The site on MobB, an accessory protein of molybdopterin guanine dinucleotide biosynthesis from Bradyrhizobium, poses a mixed chemical problem. Its β-strands offer backbone groups that need hydrogen-bond partners, alongside nonpolar side chains interspersed with charged ones. A binder must cover the nonpolar surface without stranding the polar groups. All structures and effects here come from a structure prediction model, and real binding may differ.

Target sequence: MKVIGLAGWSGAGKTTLLTRLIPHFNAQGLRVSVIKHAHHQFDVDVPGKDSWRHREAGAAEVLVASSNRWALMHELRGAAEPRLPELLGKLSAVDLVVVEGFKREPHRKIEVFRGANGKPLLFPDDPGIAGIVADVAVDTRLPTVHLDDIPAAAALLLRAAMPVEEAVAKSAAMR

Starting minibinder, 72 residues: GWIEIFNFPDAWTEEFEKELDEILEEFSKTDGGEEALKKLQEDLQKLFEKYFGPGIIVKVASSSSLLAEFLQ

Co-folded model of the target and the binder:
Amino acid sequence: MKVIGLAGWSGAGKTTLLTRLIPHFNAQGLRVSVIKHAHHQFDVDVPGKDSWRHREAGAAEVLVASSNRWALMHELRGAAEPRLPELLGKLSAVDLVVVEGFKREPHRKIEVFRGANGKPLLFPDDPGIAGIVADVAVDTRLPTVHLDDIPAAAALLLRAAMPVEEAVAKSAAMR
Amino acid sequence: GWIEIFNFPDAWTEEFEKELDEILEEFSKTDGGEEALKKLQEDLQKLFEKYFGPGIIVKVASSSSLLAEFLQ
């Protein structure tokens, strides 16, 4: 089992790219799972506030199931974010895990970048970024492929992906 | 925030994610009591059927039981 991150600002095209990549991976015979930390305007609470205490008390879990599809969603309500190794260790074996979020974890990531989004590139400040998928030229030594070149983007993700055991070991070393 | 773990390769689009996030955010603003959990289940059931068709089973519980059981 291998793991790879997607990094990028909101509006960079991460969800659109992933939606196109997953069928490509499946056509290659690869099983893919996604782990996402969804952190909108309610992600960050200050511990000890009344709203923080209410959120801990009212957290929820959701299981969605169908014959060949499933989703699990868990609301943290201000509880500590689980470490990526904990989540990776609990997954059923697949060939590739794509991770969105978990910015402080040391797994390798591909930056998704769209020039028109008007946001700065992340790779200068994130040493975990090992390649870029973009719609414009990027001044970097990192491998770069075009957003619309799905075969090339899939190959870049697979080349940059790391064994889960390596990602777990790196995460444990960062304690 | 919400931790999402899925094997849902089809139709997980930006439009679906926007509607999903709205439902999850609405729940996050509540006290998380039984009425809020029932509404969450009803809203998610409708959303998943809208994008993925009938035959979707949505279960909602107060925290900690489903994730541990599913992953073990």
């Amino acid at each position: 089992m291998k793991v790879i991150g997607l990094a990028g600002w909101s509006g960079a095209g991460k969800t659109t790219l992933l939606t196109r990549l997953i069928p490509h991976f499946n056509a290659q015979g690869l099983r893919v799972s996604v782990i996402k930390h969804a952190h909108h305007q309610f992600d960050v609470d200050v511990p000890g506030k009344d709203s923080w205490r209410h959120r801990e008390a009212g957290a929820a879990e959701v299981l969605v199931a169908s014959s060949n599809r499933w989703a699990l969603m868990h609301e943290l309500r201000g509880a500590a974010e689980p470490r990526l190794p904990e989540l990776l260790g609990k997954l059923s074996a697949v060939d590739l895990v794509v991770v969105e979020g978990f910015k402080r974890e040391p797994h390798r990531k591909i930056e998704v970048f769209r020039g028109a989004n008007g946001k700065p590139l992340l790779f200068p400040d994130d040493p975990g970024i090992a390649g870029i998928v973009a719609d414009v030229a990027v001044d970097t030594r990192l491998p770069t492929v075009h957003l619309d070149d799905i075969p090339a983007a899939a190959a870049l993700l697979l080349r940059a992906a790391m064994p889960v055991e390596e990602a777990v070991a790196k995460s444990a070393a960062m304690r | 925030g919400w931790i999402e773990i899925f094997n849902f390769p089809d139709a997980w689009t930006e439009e679906f994610e926007k509607e999903l996030d709205e439902i999850l955010e609405e729940f996050s603003k509540t006290d998380g009591g039984e009425e809020a959990l029932k509404k969450l289940q009803e809203d998610l059931q409708k959303l998943f059927e809208k994008y993925f068709g009938p035959g979707i089973i949505v279960k909602v519980a107060s925290s900690s039981s489903l994730l541990a059981e599913f992953l073990q």

In the starting model, the binder's first strand pairs with target V34 to A38 and W70 to H74, and its second with target E61 to A65. Helices and loops cover the surroundings. Every change is made in the binder and judged against the running best, initially this design.

## Mutant 1

I56F with S62P is predicted to be helpful. In the loop before the second strand, I56 only grazes target V64, A65 and S66, whereas F56 rests against V64, S66 and R69. Position 62 remains marginal to target A59 and A60. The broader aromatic surface may explain the gain, though neither change is tested alone. Both carry forward.

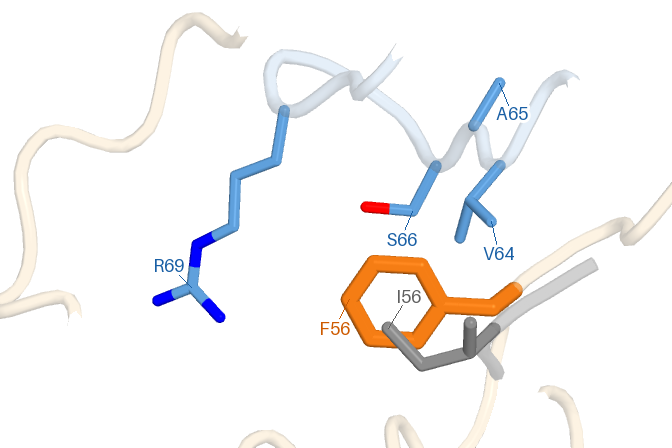
I56F near target V64, A65, S66 and R69, with the old side chain gray, the new one orange and target residues blue. Throughout, dashed lines are the polar contacts of just the one model drawn; the description keeps to bonds found in a majority of the models.

## Mutant 2

The pair L24M and I57M is predicted to be very damaging. In the running best, L24 in the first helix touches target M73, and I57 in the second strand pairs with the backbone of target A65. The mutant cannot be placed reliably. Flexible methionines may brace these elements less well than branched side chains. Both are dropped.

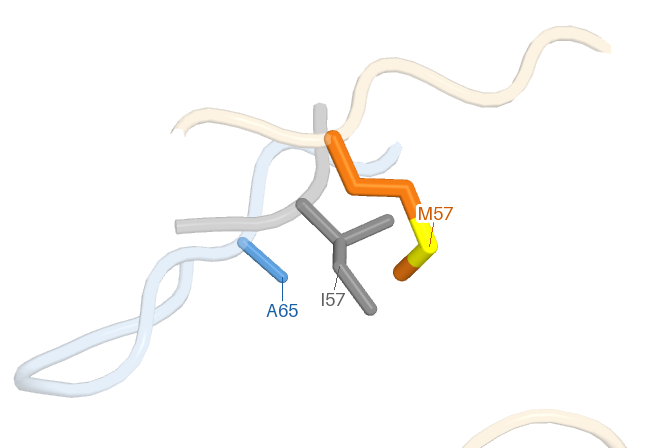
I57M beside target A65.

## Mutant 3

K59N is predicted to be severely harmful, leaving the binder's position uncertain. K59 meets target L63 through backbone hydrogen bonding, which asparagine could also supply, so the contacts do not explain the loss. Asparagine's low preference for strands might. Lysine stays.

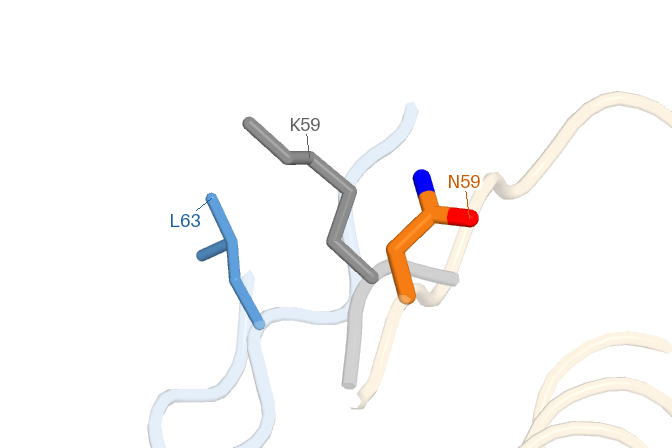
K59N, laid onto the earlier design's pose, beside target L63.

## Mutant 4

Combining W2H and E25Q is predicted to do great damage. W2, in the first strand, pairs with target A38 and covers target M73, H74 and E75, while helical E25 lies against target H40 and F42. No dependable arrangement survives. Histidine offers much less nonpolar area than tryptophan, a plausible cause, but E25Q may contribute. Neither is kept.

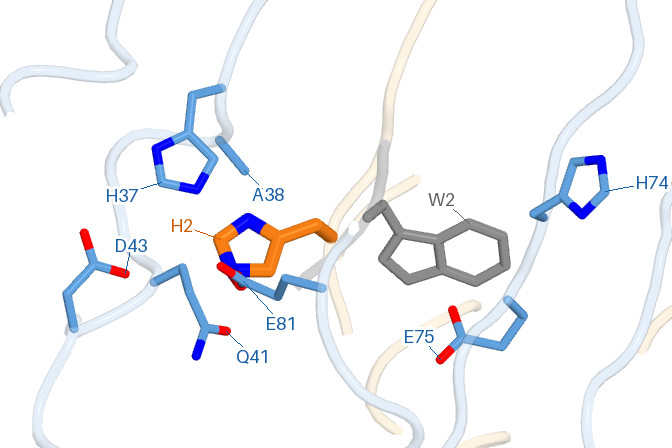
W2H among target H37, A38, Q41, D43, H74, E75 and E81.

## Mutant 5

G1S with S63A is predicted to be highly advantageous. The terminal G1 has only backbone pairing with target L76. S1 keeps this and adds hydrogen bonds to target H37 and, through its backbone, D43. Just past the second strand, the loosely engaged S63 becomes an alanine that pairs with target A59 and nestles against target A59, A60 and E61. Both small residues seem to secure strand ends, and together they join the running best.

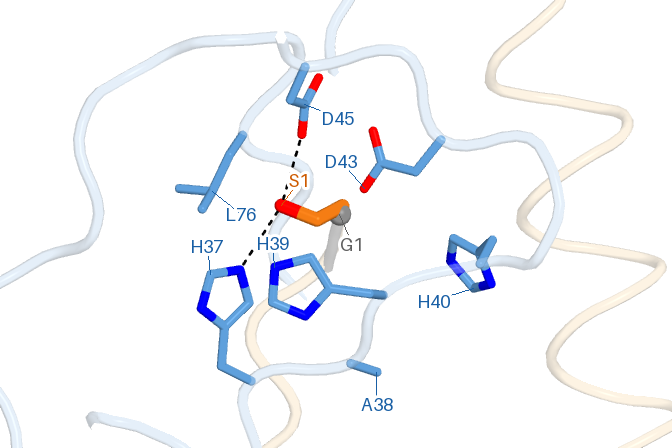
G1S among target H37, A38, H39, H40, D43, D45 and L76.

## Mutant 6

Introducing S1R and E14N is predicted to be harmful. R1 still pairs with target L76 and touches target D43, but loses serine's hydrogen bonds to H37 and D43. Binder I3 also leaves target H37. In the first helix, N14 reproduces the contacts of E14 with target T15 and T16. Suspicion therefore falls on the bulky arginine, without proof. The running best stands.

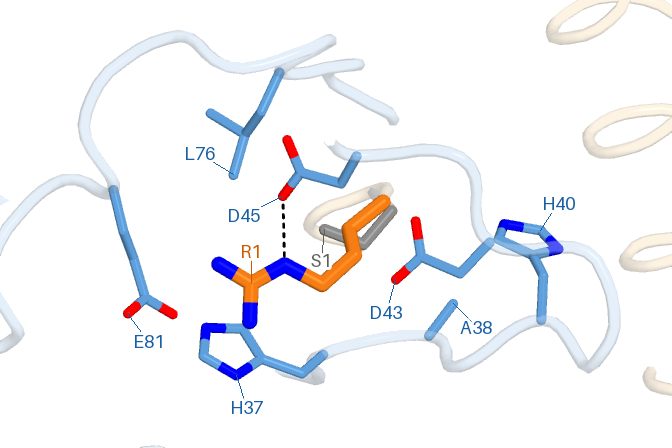
S1R among target H37, A38, H40, D43, D45, L76 and E81.

## Mutant 7

F48Y plus V60E is predicted to be strongly damaging, and the model finds no convincing placement. F48 in the second helix normally covers target V64 and M73, and V60 in the second strand meets target V62. A hydroxyl or carboxylate buried in this nonpolar patch would probably lack a partner. Both changes are discarded.

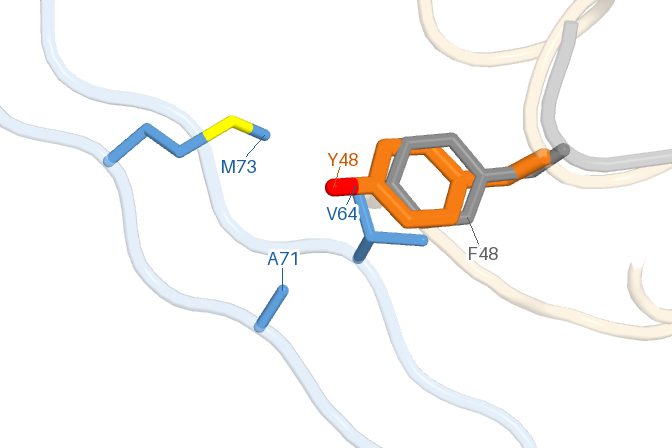
F48Y, laid onto the earlier design's pose, near target V64, A71 and M73.

## Mutant 8

On its own, E4M is predicted to be advantageous. M4 retains the first strand's backbone pairing with target K36 and its contact with target M73, and now also lies along K36. Elsewhere, binder S1, I3 and P9 gain contact with target H37, F102 and L18, respectively. Methionine probably suits the hydrocarbon stem of the lysine and the neighboring M73 better than a carboxylate does. This becomes the running best.

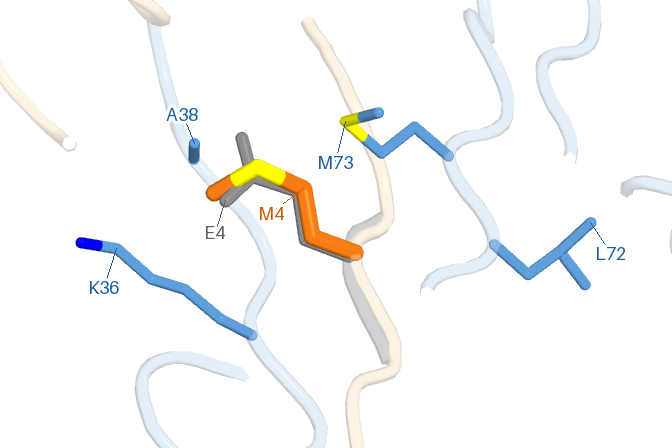
E4M near target K36, A38, L72 and M73.

## Mutant 9

A11S with F56I is predicted to be very harmful. Loop residue A11 only brushes target R69, and S11 has no lasting contact. Restoring I56 gives up the ring's hold on target V64, A65, S66 and R69, and binder P9 slips off target L18 and V32. This agrees with mutant 1 in favoring phenylalanine, although again a second change is present. Neither is retained.

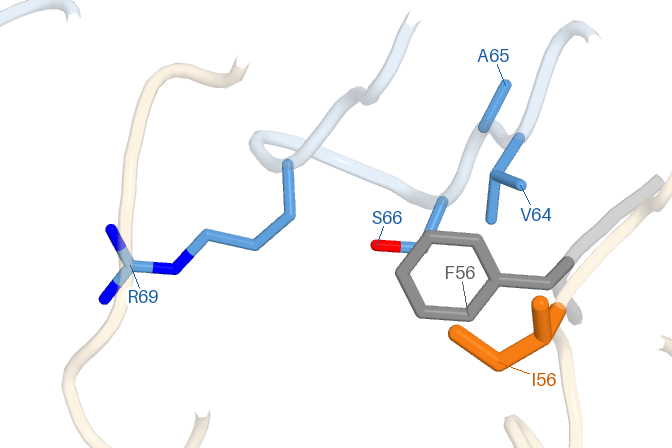
F56I near target V64, A65, S66 and R69.

## Mutant 10

Together, N7S and L67W are predicted to be badly damaging. Just after the first strand, N7 hydrogen-bonds to the backbone of target N68 and W70. S7 still pairs with W70 but turns its other bonds toward target V32 and S33, while binder P9 leaves target L18 and I22. In the third helix, W67 trades contacts with target E61 and L72 for L87 and K90. Either rearrangement could be costly, and both changes are dropped.

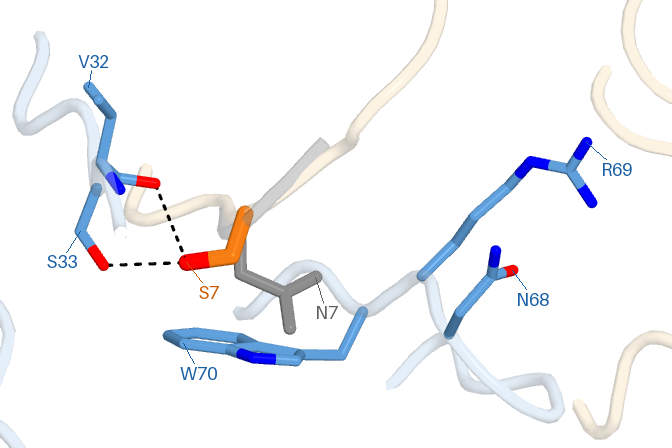
N7S among target V32, S33, N68, R69 and W70.

## Mutant 11

S28Y is predicted to be harmful. Near the end of the first helix, S28 hydrogen-bonds to target E75. Tyrosine gives this up to reach target H40 and W52, with a backbone bond to R77, and binder S1 loses its bond to target D43. Despite new contacts, a large residue seems to disturb this polar corner. Serine remains.

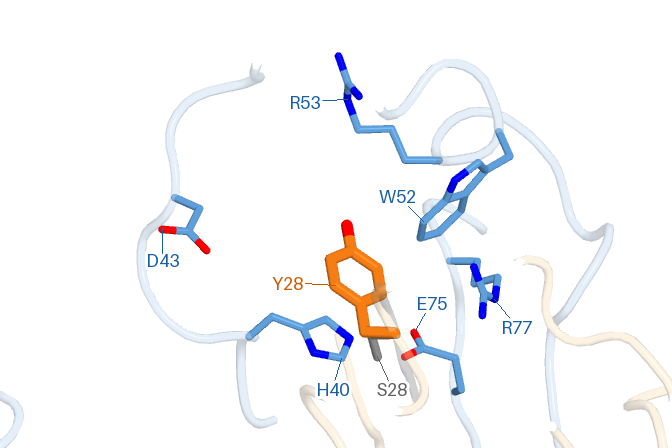
S28Y among target H40, D43, W52, R53, E75 and R77.

## Mutant 12

For D10E with F48K, the prediction is severe damage, with no trustworthy complex. Loop residue D10 normally touches target I22 and forms a salt bridge with target R69. Glutamate preserves the charge but lengthens its reach. Lysine puts a charge where F48 covers target V64 and M73, which seems the likelier problem and echoes mutant 7. Neither carries forward.

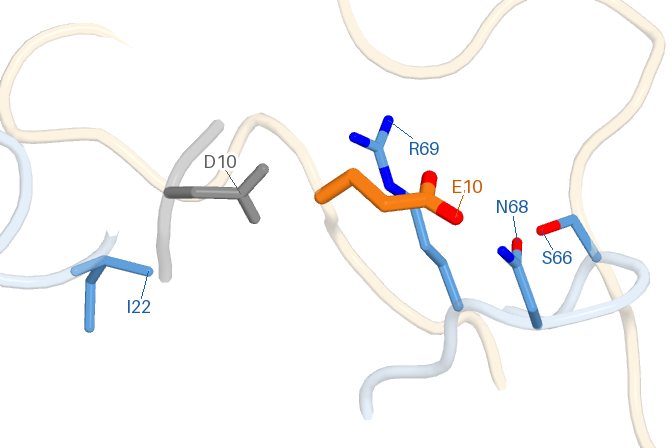
D10E, laid onto the earlier design's pose, near target I22, S66, N68 and R69.

## Mutant 13

K59A is predicted to be damaging. Backbone pairing with target L63 persists, yet binder S1, N7 and P9 lose contacts with target H37, R69 and L18, respectively. The local contacts offer no explanation. Since asparagine also fares poorly, the long lysine side chain may support the binder's own strand or fold. It is kept.

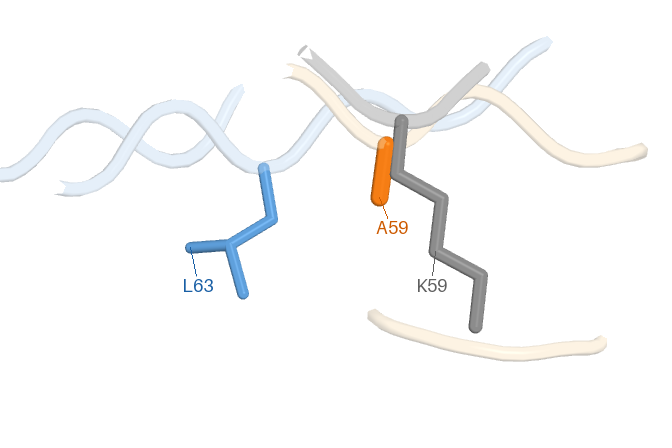
K59A beside target L63.

## Mutant 14

Alone, L67W is predicted to be tolerated, with essentially no change. Tryptophan keeps leucine's contacts with target L72 and H74 and reaches target L87, while a backbone bond to target E61 gives way to simple contact. There appears to be room for the ring, which points to N7S, alone or in combination, as the trouble in mutant 10. The running best keeps leucine.

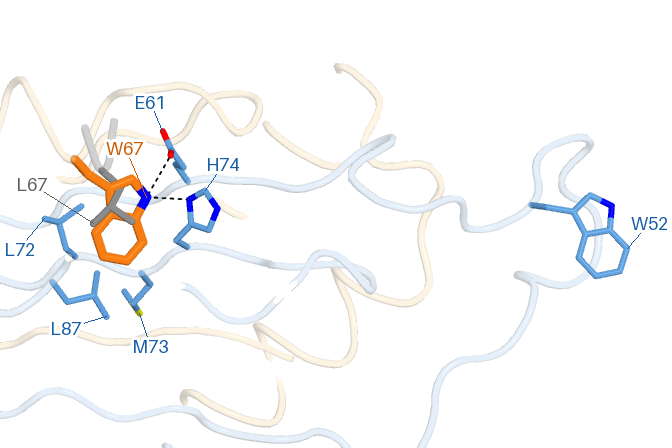
L67W among target W52, E61, L72, M73, H74 and L87.

## Mutant 15

S28R with I57V is predicted to be highly harmful. R28 forms a salt bridge with target E75 and hydrogen-bonds to target H40, but binder S1 loses contacts with target H37 and D43, and binder K29 leaves target F42. V57 still pairs with target A65. As with tyrosine, bulk at position 28 may unsettle the nearby terminus, though the smaller valine could share the blame. Both are rejected.

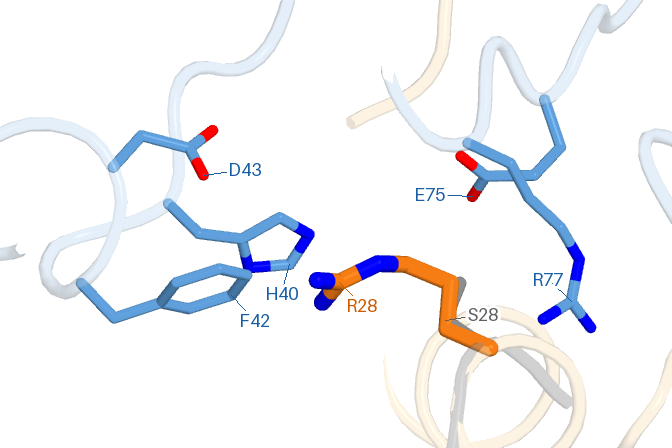
S28R among target H40, F42, D43, E75 and R77.

## Mutant 16

L66R is predicted to be harmless, performing about like the running best. In the third helix, L66 touches target E61 and bonds to it through the backbone. R66 makes no persistent target contact, despite its complementary charge. This position appears peripheral, and the change is not adopted.

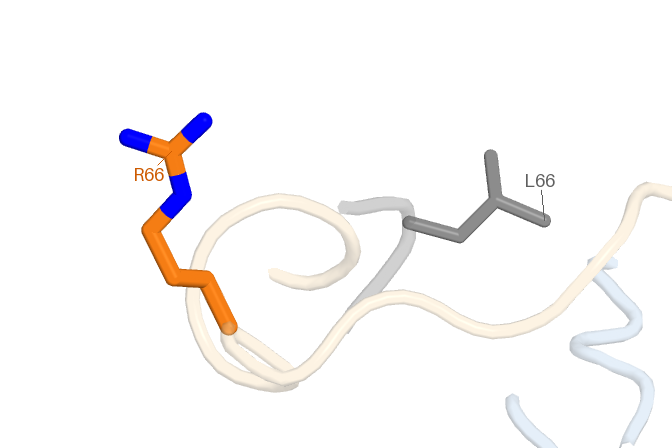
L66R, with the old binder laid onto the new pose and no target residue close enough to draw.

## Mutant 17

Pairing F6A with L67H is predicted to be greatly damaging. In the first strand, A6 keeps backbone pairing with target V34 and contact with target A71, but no longer covers the V34 side chain. Binder P9 loses target L18 and V32. H67 stays by target E61 and leaves L72 and H74. Both changes remove nonpolar contact, so either could be responsible. Neither is kept.

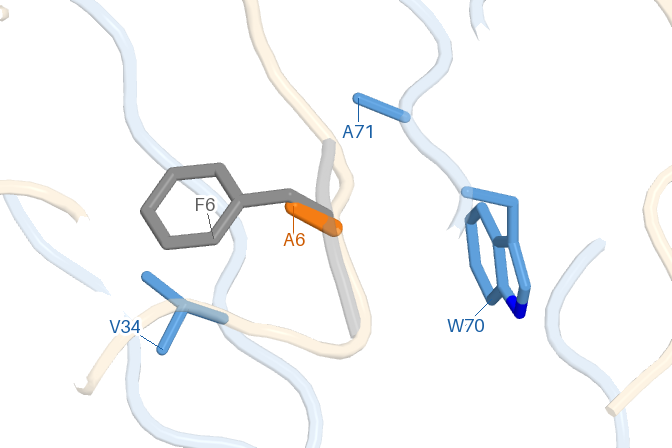
F6A near target V34, W70 and A71.

## The final design

Mutant 8 is the overall best, carrying G1S, E4M, I56F, S62P and S63A. It is predicted to be far better than the start, with a confidently modelled interface.

Final sequence: SWIMIFNFPDAWTEEFEKELDEILEEFSKTDGGEEALKKLQEDLQKLFEKYFGPGFIVKVAPASSLLAEFLQ

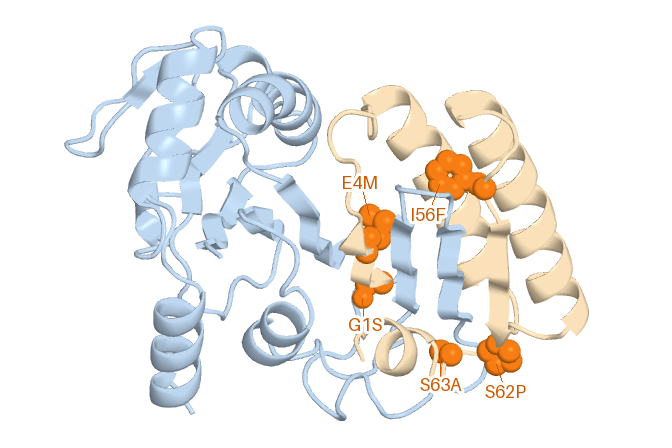
The final complex, with the target pale blue, the binder pale orange and side chains that differ from the start as orange spheres.

## What this target wants

The predictions favor backbone pairing by both binder strands, backed by nonpolar side chains. Binder W2, M4 and F48 gather around target M73, F6 covers target V34, and F48, F56 and V60 meet the patch at target V62 and V64. Methionine over glutamate at position 4 is isolated directly, while support for the aromatic residues comes from paired changes.

Around the edges, the predictions favor compact residues in the binder: S1 by target H37 and D43, N7 by the target N68 and W70 backbone, S28 by target E75, and A63 by target A59. Binder K59 is preferred despite meeting the target only through its backbone. Positions 66 and 67 have some latitude, accepting arginine and tryptophan, respectively, without gain.

The models argue against shrinking the aromatic anchors, placing polar groups over the valine patch, shortening K59, and adding bulk at positions 1 or 28, even where it brings an opposite charge near a target acid.